# Fitting a nanobody to a helical face of a DUF6448 protein

The surface covered by this nanobody was a helical face of a DUF6448 family protein from Enterobacteriaceae, where charged and polar side chains mingled with patches of hydrocarbon. All structures and binding effects described here were predicted by computation, and none was measured.

Target sequence: MVRIHREAEGASFTGVKSAGHIPVIVQEADAALRTNSVDSLVAKVTANIEHAIREKFTKAELSKQQANQSVKQGREYVKDYIHYIHFVEEINKMAEGRAPDTEHQH

Starting nanobody: QVQLVESGGGLVQAGGSLRLSCAASGITFAKNSVAWYRQDPGKQRALVARIFTMDTAAYDDSVKGRFTISRDNAKNTVHLQMNSLKPEDTAVYYCNANESATGQQYWGQGTQVTVSS

Residues were numbered sequentially along each chain, not by an antibody convention. The binder's CDR2 laid Met54, Phe52 and Arg50 along the target from Ala47 to Glu61, while Ser100 of CDR3 hydrogen-bonded to target Glu50. In the binder's framework, Tyr37 and Leu47 met target Glu61, Leu47 also reached Leu62 and Gln65, and Asp60 hydrogen-bonded to Gln65 and Gln66.

All mutations were in the binder. Each mutant was made from, and compared with, the working design, meaning the best so far.

## 1. T53D

Binder Thr53, in CDR2, had no steady contact with the target. With aspartate there, predicted affinity fell sharply and the nanobody could not be placed reliably. No lost contact explained this, though the new charge may have disturbed the loop.

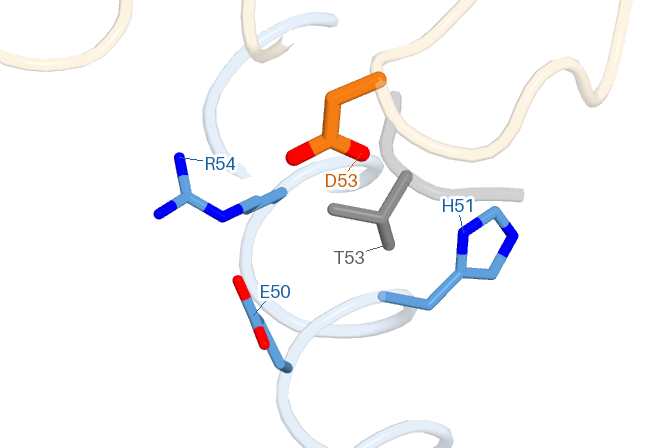
T53D near target Glu50, His51 and Arg54, with the old side chain gray, the new one orange and target residues blue. In every panel, a dashed line is a polar contact in that particular model; a bond that most other predictions lack is treated as absent in the text.

## 2. F52T, Y59G, N98D and S100N

Binder Phe52 packed against target His51, Arg54, Glu55 and Thr58, and binder Ser100 bonded to Glu50. Binder Tyr59 and Asn98 only grazed target Leu62 and Arg54, respectively. The result was a large predicted loss, with no dependable binding position. Removing the broad ring was a plausible cause, but the mutations could not be separated.

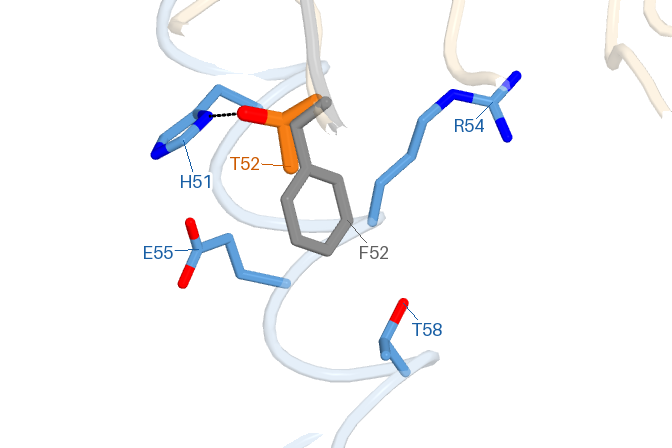
F52T beside target His51, Arg54, Glu55 and Thr58.

## 3. S33G, F52E, A58F and S100D

Besides Phe52 and Ser100, this mutant changed binder Ser33 (CDR1), which brushed target Arg54, and binder Ala58 (CDR2), which brushed target Thr58 and Leu62. Predicted affinity fell steeply, and the binding mode became uncertain. The new carboxylates may have been repelled by target Glu55 and Glu50.

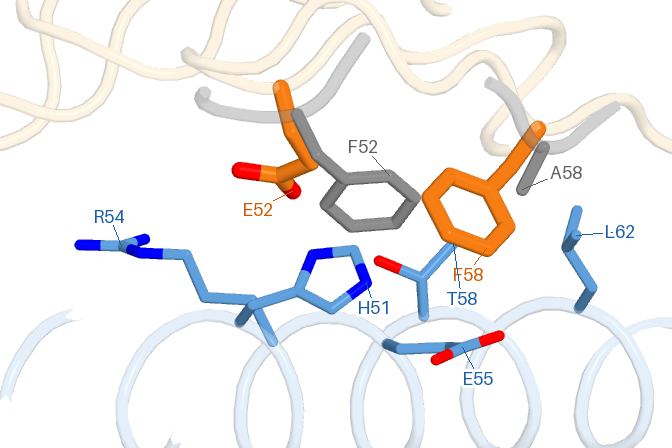
F52E and A58F with target His51, Arg54, Glu55, Thr58 and Leu62.

## 4. S33R, M54N, Y59D and N98Y

Binder Met54 rested on target Ala47, Asn48 and His51, while the other three residues lightly touched target Arg54 or Leu62. A large predicted loss followed, without a credible complex. Arginine at binder position 33 might have repelled target Arg54, although no mutation could be singled out.

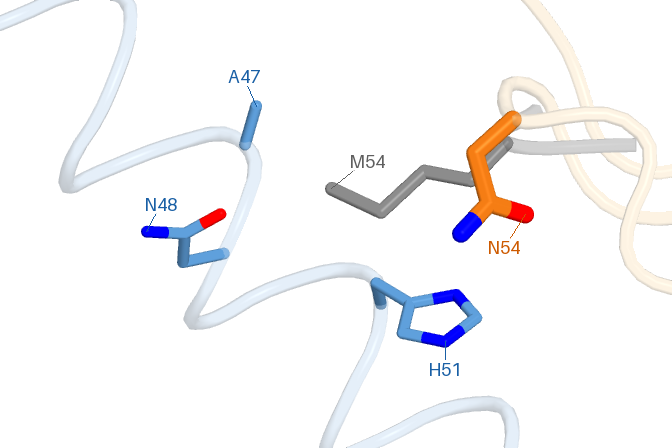
M54N, overlaid on the earlier pose, with target Ala47, Asn48 and His51.

## 5. S33D, F52V, A58P and S100L

These mutations replaced the binder's Phe52 ring, its Ser100 bond to target Glu50, and the glancing contacts of its Ser33 and Ala58. Predicted affinity dropped far, and no placement was trustworthy. Valine covers less surface than phenylalanine, leucine's side chain cannot hydrogen-bond and proline constrains the backbone; any could have contributed.

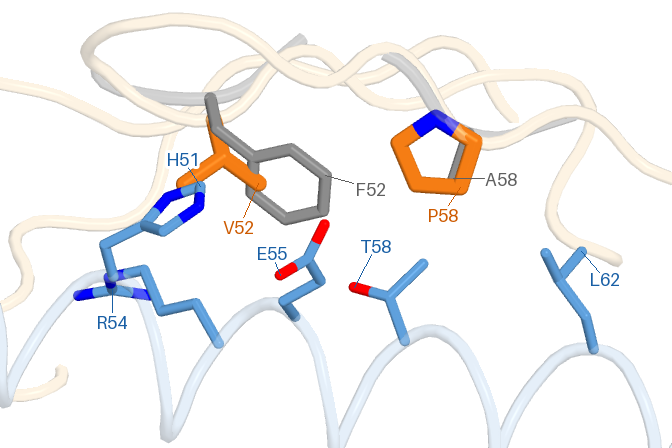
F52V and A58P, overlaid on the earlier pose, with target His51, Arg54, Glu55, Thr58 and Leu62.

## 6. F52R, M54Y, T56N and S100N

Binder Phe52 and Met54 both leaned on target His51, binder Thr56 skimmed His51 and Glu55, and binder Ser100 reached Glu50. The predicted loss was large, leaving the nanobody's orientation unresolved. Crowding around target His51 or repulsion from its neighbour Arg54 were possible reasons.

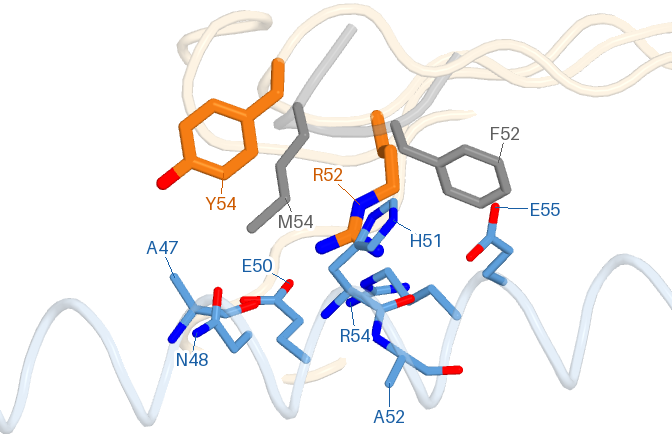
F52R and M54Y, overlaid on the earlier pose, with target residues including Asn48, His51, Arg54 and Glu55.

## 7. R50L, F52Y, A58T and S100N

Binder Arg50 formed a salt bridge with target Glu61 and both packed against and hydrogen-bonded to target Thr58. It was mutated alongside binder Phe52, Ala58 and Ser100. Predicted affinity fell heavily, with no convincing arrangement of the chains. Leucine could not supply arginine's polar interactions, but its share of the loss was unknown. The starting sequence remained the working design.

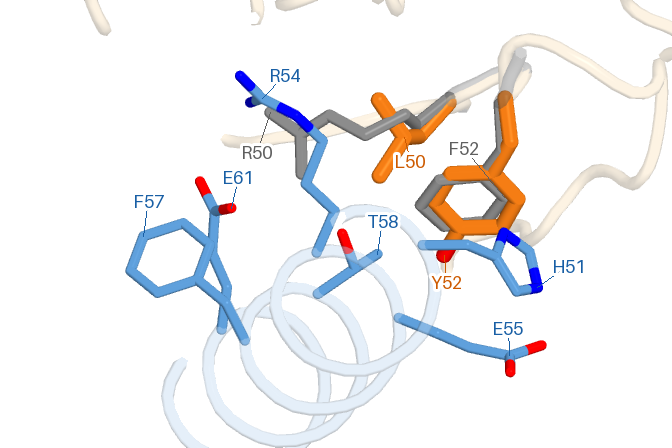
F52Y and R50L, overlaid on the earlier pose, with target His51, Arg54, Glu55, Phe57, Thr58 and Glu61.

## 8. M54N

Binder Met54, lying against target Ala47, Asn48 and His51, was now changed alone. Predicted affinity rose, and this mutant became the working design. Asparagine gave up that packing for a hydrogen bond to target His51, suggesting that a short amide suited this polar spot better than a flexible hydrophobic chain. M54N alone therefore did not account for mutant 4.

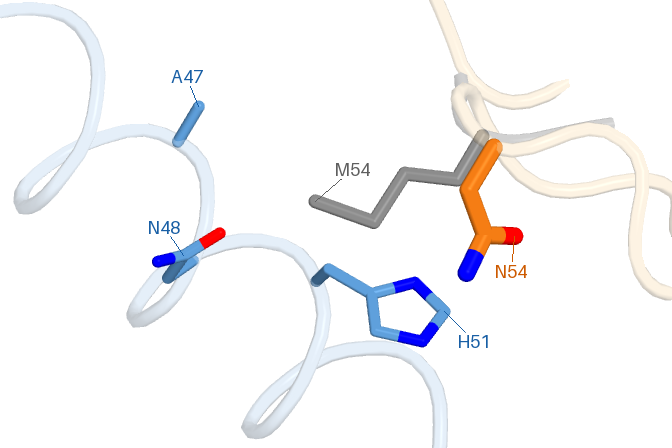
M54N beside target Ala47, Asn48 and His51.

## 9. T53D

Binder Thr53, still without a steady partner, became aspartate next to the new Asn54. A large predicted loss resulted, and the complex was again poorly defined. The altered neighbour evidently did not make aspartate acceptable.

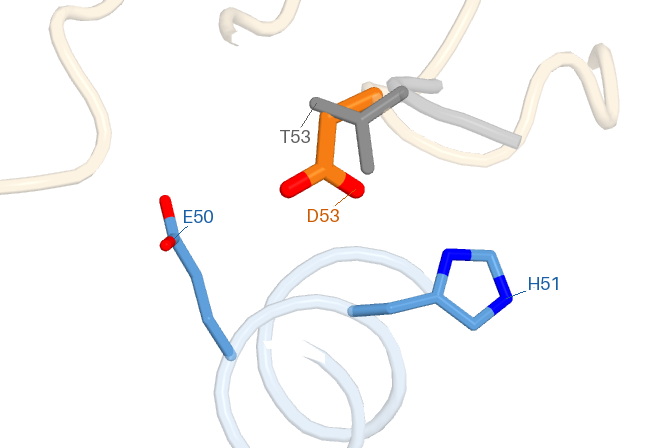
T53D, overlaid on the earlier pose, near target Glu50 and His51.

## 10. A58M

Binder Ala58 made only faint contact with target Thr58 and Leu62. With methionine, predicted affinity was essentially unchanged, and the mutation was not kept. The longer chain packed against target Thr58, Lys59 and Leu62, but immobilizing it may have cost as much as the contact returned.

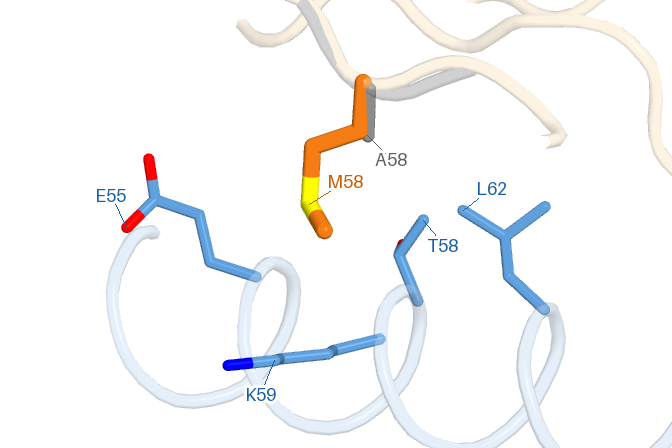
A58M with target Glu55, Thr58, Lys59 and Leu62.

## 11. S33D, N54T, N98Q and Q104K

Binder Ser33 and Asn98 grazed target Arg54, binder Asn54 bonded to His51, and binder Gln104 in CDR3 had no steady contact. Predicted affinity fell. Binder Gln98 now packed against and hydrogen-bonded to target Arg54, while Asp33 still only grazed it and Lys104 remained free. Binder Thr54 packed on target His51 without the hydrogen bond, a loss that may have outweighed the additions.

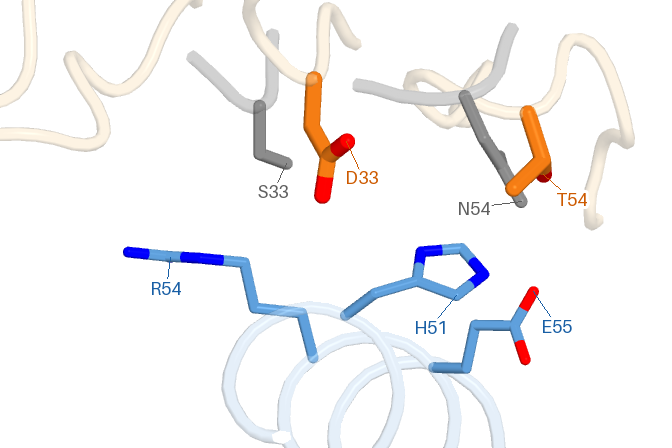
N54T and S33D with target His51, Arg54 and Glu55.

## 12. Y59F

Binder Tyr59, in CDR2, just reached target Leu62. Removing its hydroxyl left predicted affinity about level, so the working design stood. Phenylalanine made the same light contact, implying that the hydroxyl contributed little.

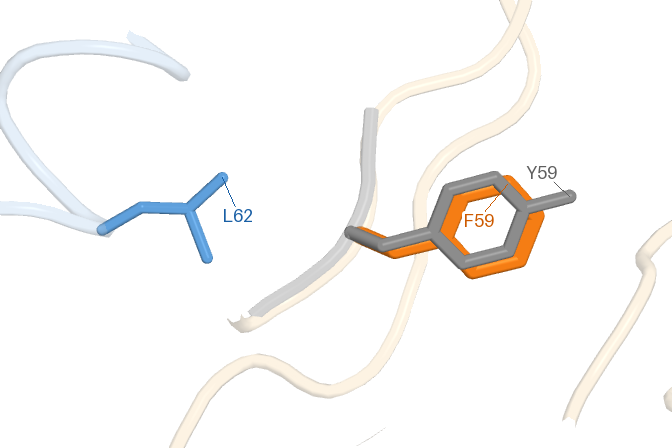
Y59F beside target Leu62.

## 13. F52D

Binder Phe52, spanning target His51, Arg54, Glu55 and Thr58, was mutated alone. The predicted loss was large. Aspartate packed only against target Arg54 and formed no salt bridge, while binder Asn54 gained packing on His51. A small, charged group apparently could not replace the ring's broad cover.

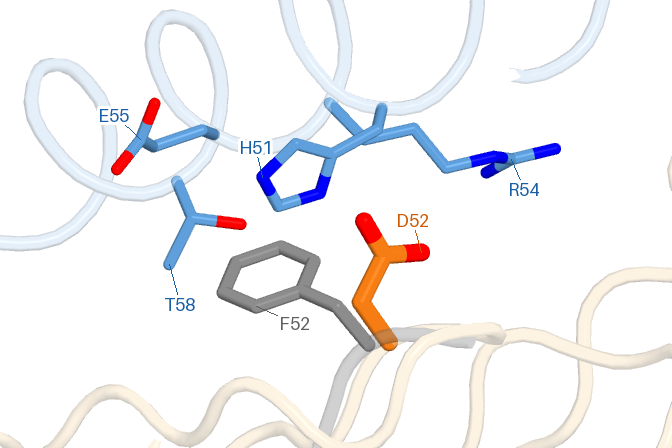
F52D with target His51, Arg54, Glu55 and Thr58.

## 14. F52I

The same ring was exchanged for a branched hydrophobic chain. Predicted affinity fell, though less than with aspartate. Isoleucine retained target His51, Arg54 and Glu55 but lost Thr58. Binder Ser33 gained packing on target Arg54, and binder Thr53 and Asn54 gained a hydrogen bond and packing, respectively, with His51. These additions seemingly could not compensate for the missing ring.

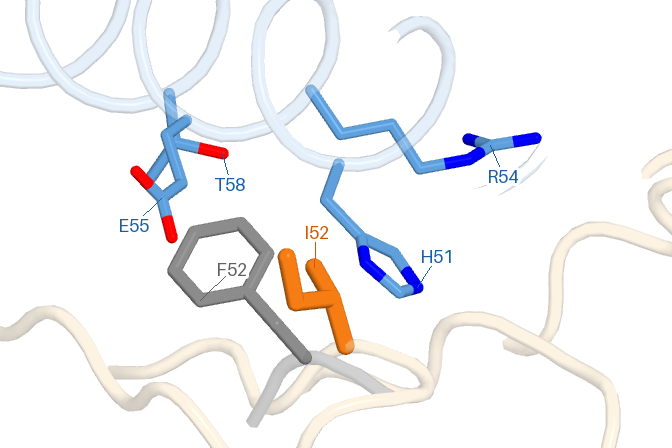
F52I with target His51, Arg54, Glu55 and Thr58.

## 15. A30S, S33T, Y59F and A101G

Binder Ala30 (CDR1) and Ala101 (CDR3) lacked steady contacts, while binder Ser33 and Tyr59 brushed target Arg54 and Leu62. Together the mutations gave a predicted gain, and all four entered the working design.

Binder Thr33 packed against target Arg54, plausibly through its added methyl group. The backbone of binder Gly101 hydrogen-bonded to target Glu50, perhaps helped by glycine's flexibility. Binder Ser30 stayed free and Phe59 still brushed target Leu62. Thr33 and Gly101 were thus the likeliest contributors, but neither was tested alone.

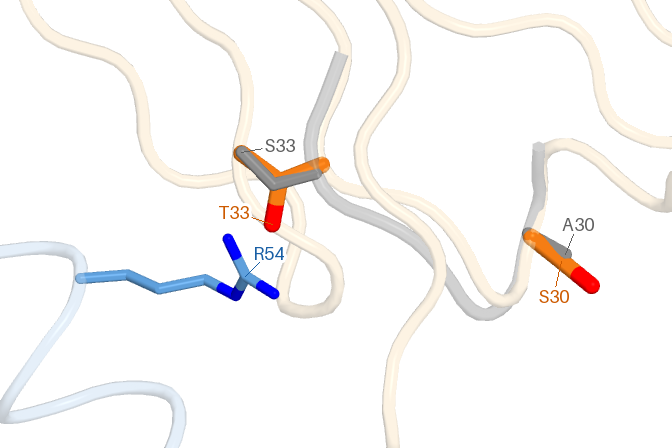
S33T and A30S, shown with target Arg54.

## 16. F52L

Binder Phe52, still covering the target from His51 to Thr58, became leucine. Predicted affinity fell sharply. The nanobody shifted, leucine packed only on target His51, and binder Arg50 lost its packing against target Thr58. As with isoleucine, hydrophobicity seemed insufficient without the ring's flat shape and reach.

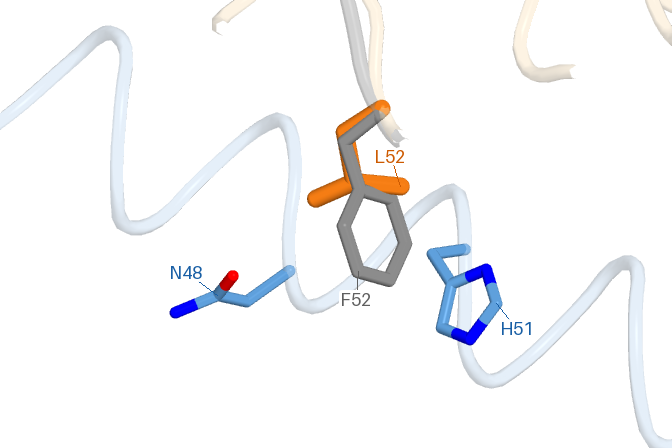
F52L with target Asn48 and His51, the old binder overlaid on the new pose.

## 17. T53D

Binder Thr53, with no lasting target contact, was mutated in the updated working design. Once more the predicted loss was large and the placement unreliable. Its recurrence in three backgrounds suggested a role in shaping CDR2 or an intolerance of negative charge there.

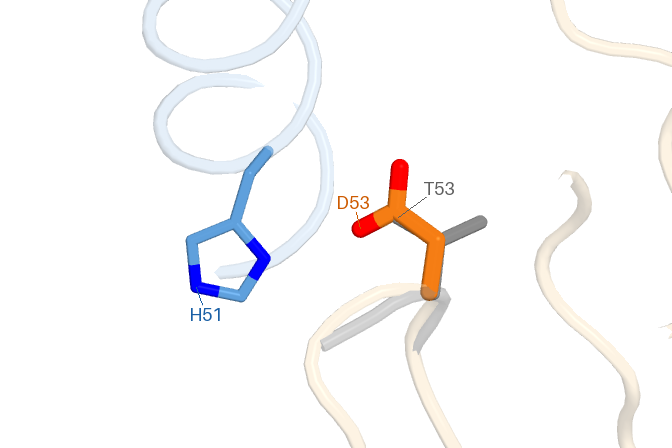
T53D, overlaid on the earlier pose, near target His51.

## 18. A58M

Binder Ala58, lightly touching target Thr58 and Leu62, again became methionine. This time predicted affinity fell steeply, and no reliable complex emerged. The contacts did not explain the difference from mutant 10; tolerance of methionine apparently depended on the surrounding sequence.

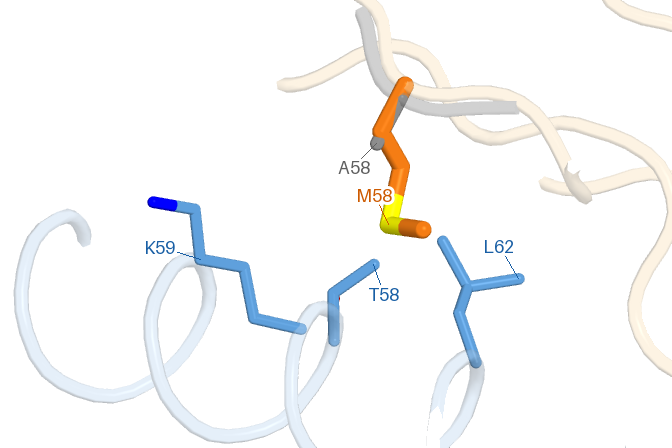
A58M, overlaid on the earlier pose, with target Thr58, Lys59 and Leu62.

## What the target wanted from a binder

The best design overall was mutant 15, carrying A30S, S33T, M54N, Y59F and A101G. Its predicted affinity exceeded that of the starting nanobody, and its interface was modelled with moderate confidence.

Final nanobody: QVQLVESGGGLVQAGGSLRLSCAASGITFSKNTVAWYRQDPGKQRALVARIFTNDTAAFDDSVKGRFTISRDNAKNTVHLQMNSLKPEDTAVYYCNANESGTGQQYWGQGTQVTVSS

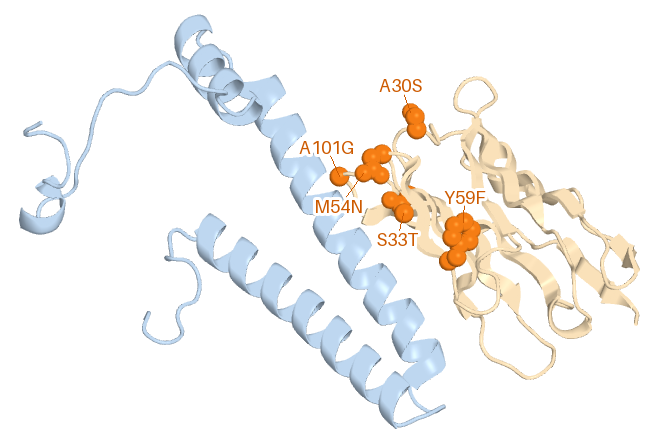
The final complex, with the target pale blue, the binder pale orange and side chains differing from the start as orange spheres.

The predictions favored phenylalanine at binder position 52, spread across target His51, Arg54, Glu55 and Thr58, and asparagine at position 54 to hydrogen-bond with His51. With less certainty, they favored binder Thr33 against target Arg54, and binder Ser100 and Gly101 bonding to target Glu50.

Binder Arg50 supplied a positive charge for target Glu61 and a hydrogen bond to Thr58. The framework added Tyr37 bonded to target Glu61, hydrophobic Leu47 against Glu61 and Leu62, and Asp60 bonded to Gln65 and Gln66. These contacts persisted in the final model, although none was probed individually.

The predictions argued against aliphatic or acidic replacements for binder Phe52, aspartate at position 53, and methionine at position 58, which was neutral at best. They favored keeping the central ring and making modest changes around it that suited the target's polar side chains.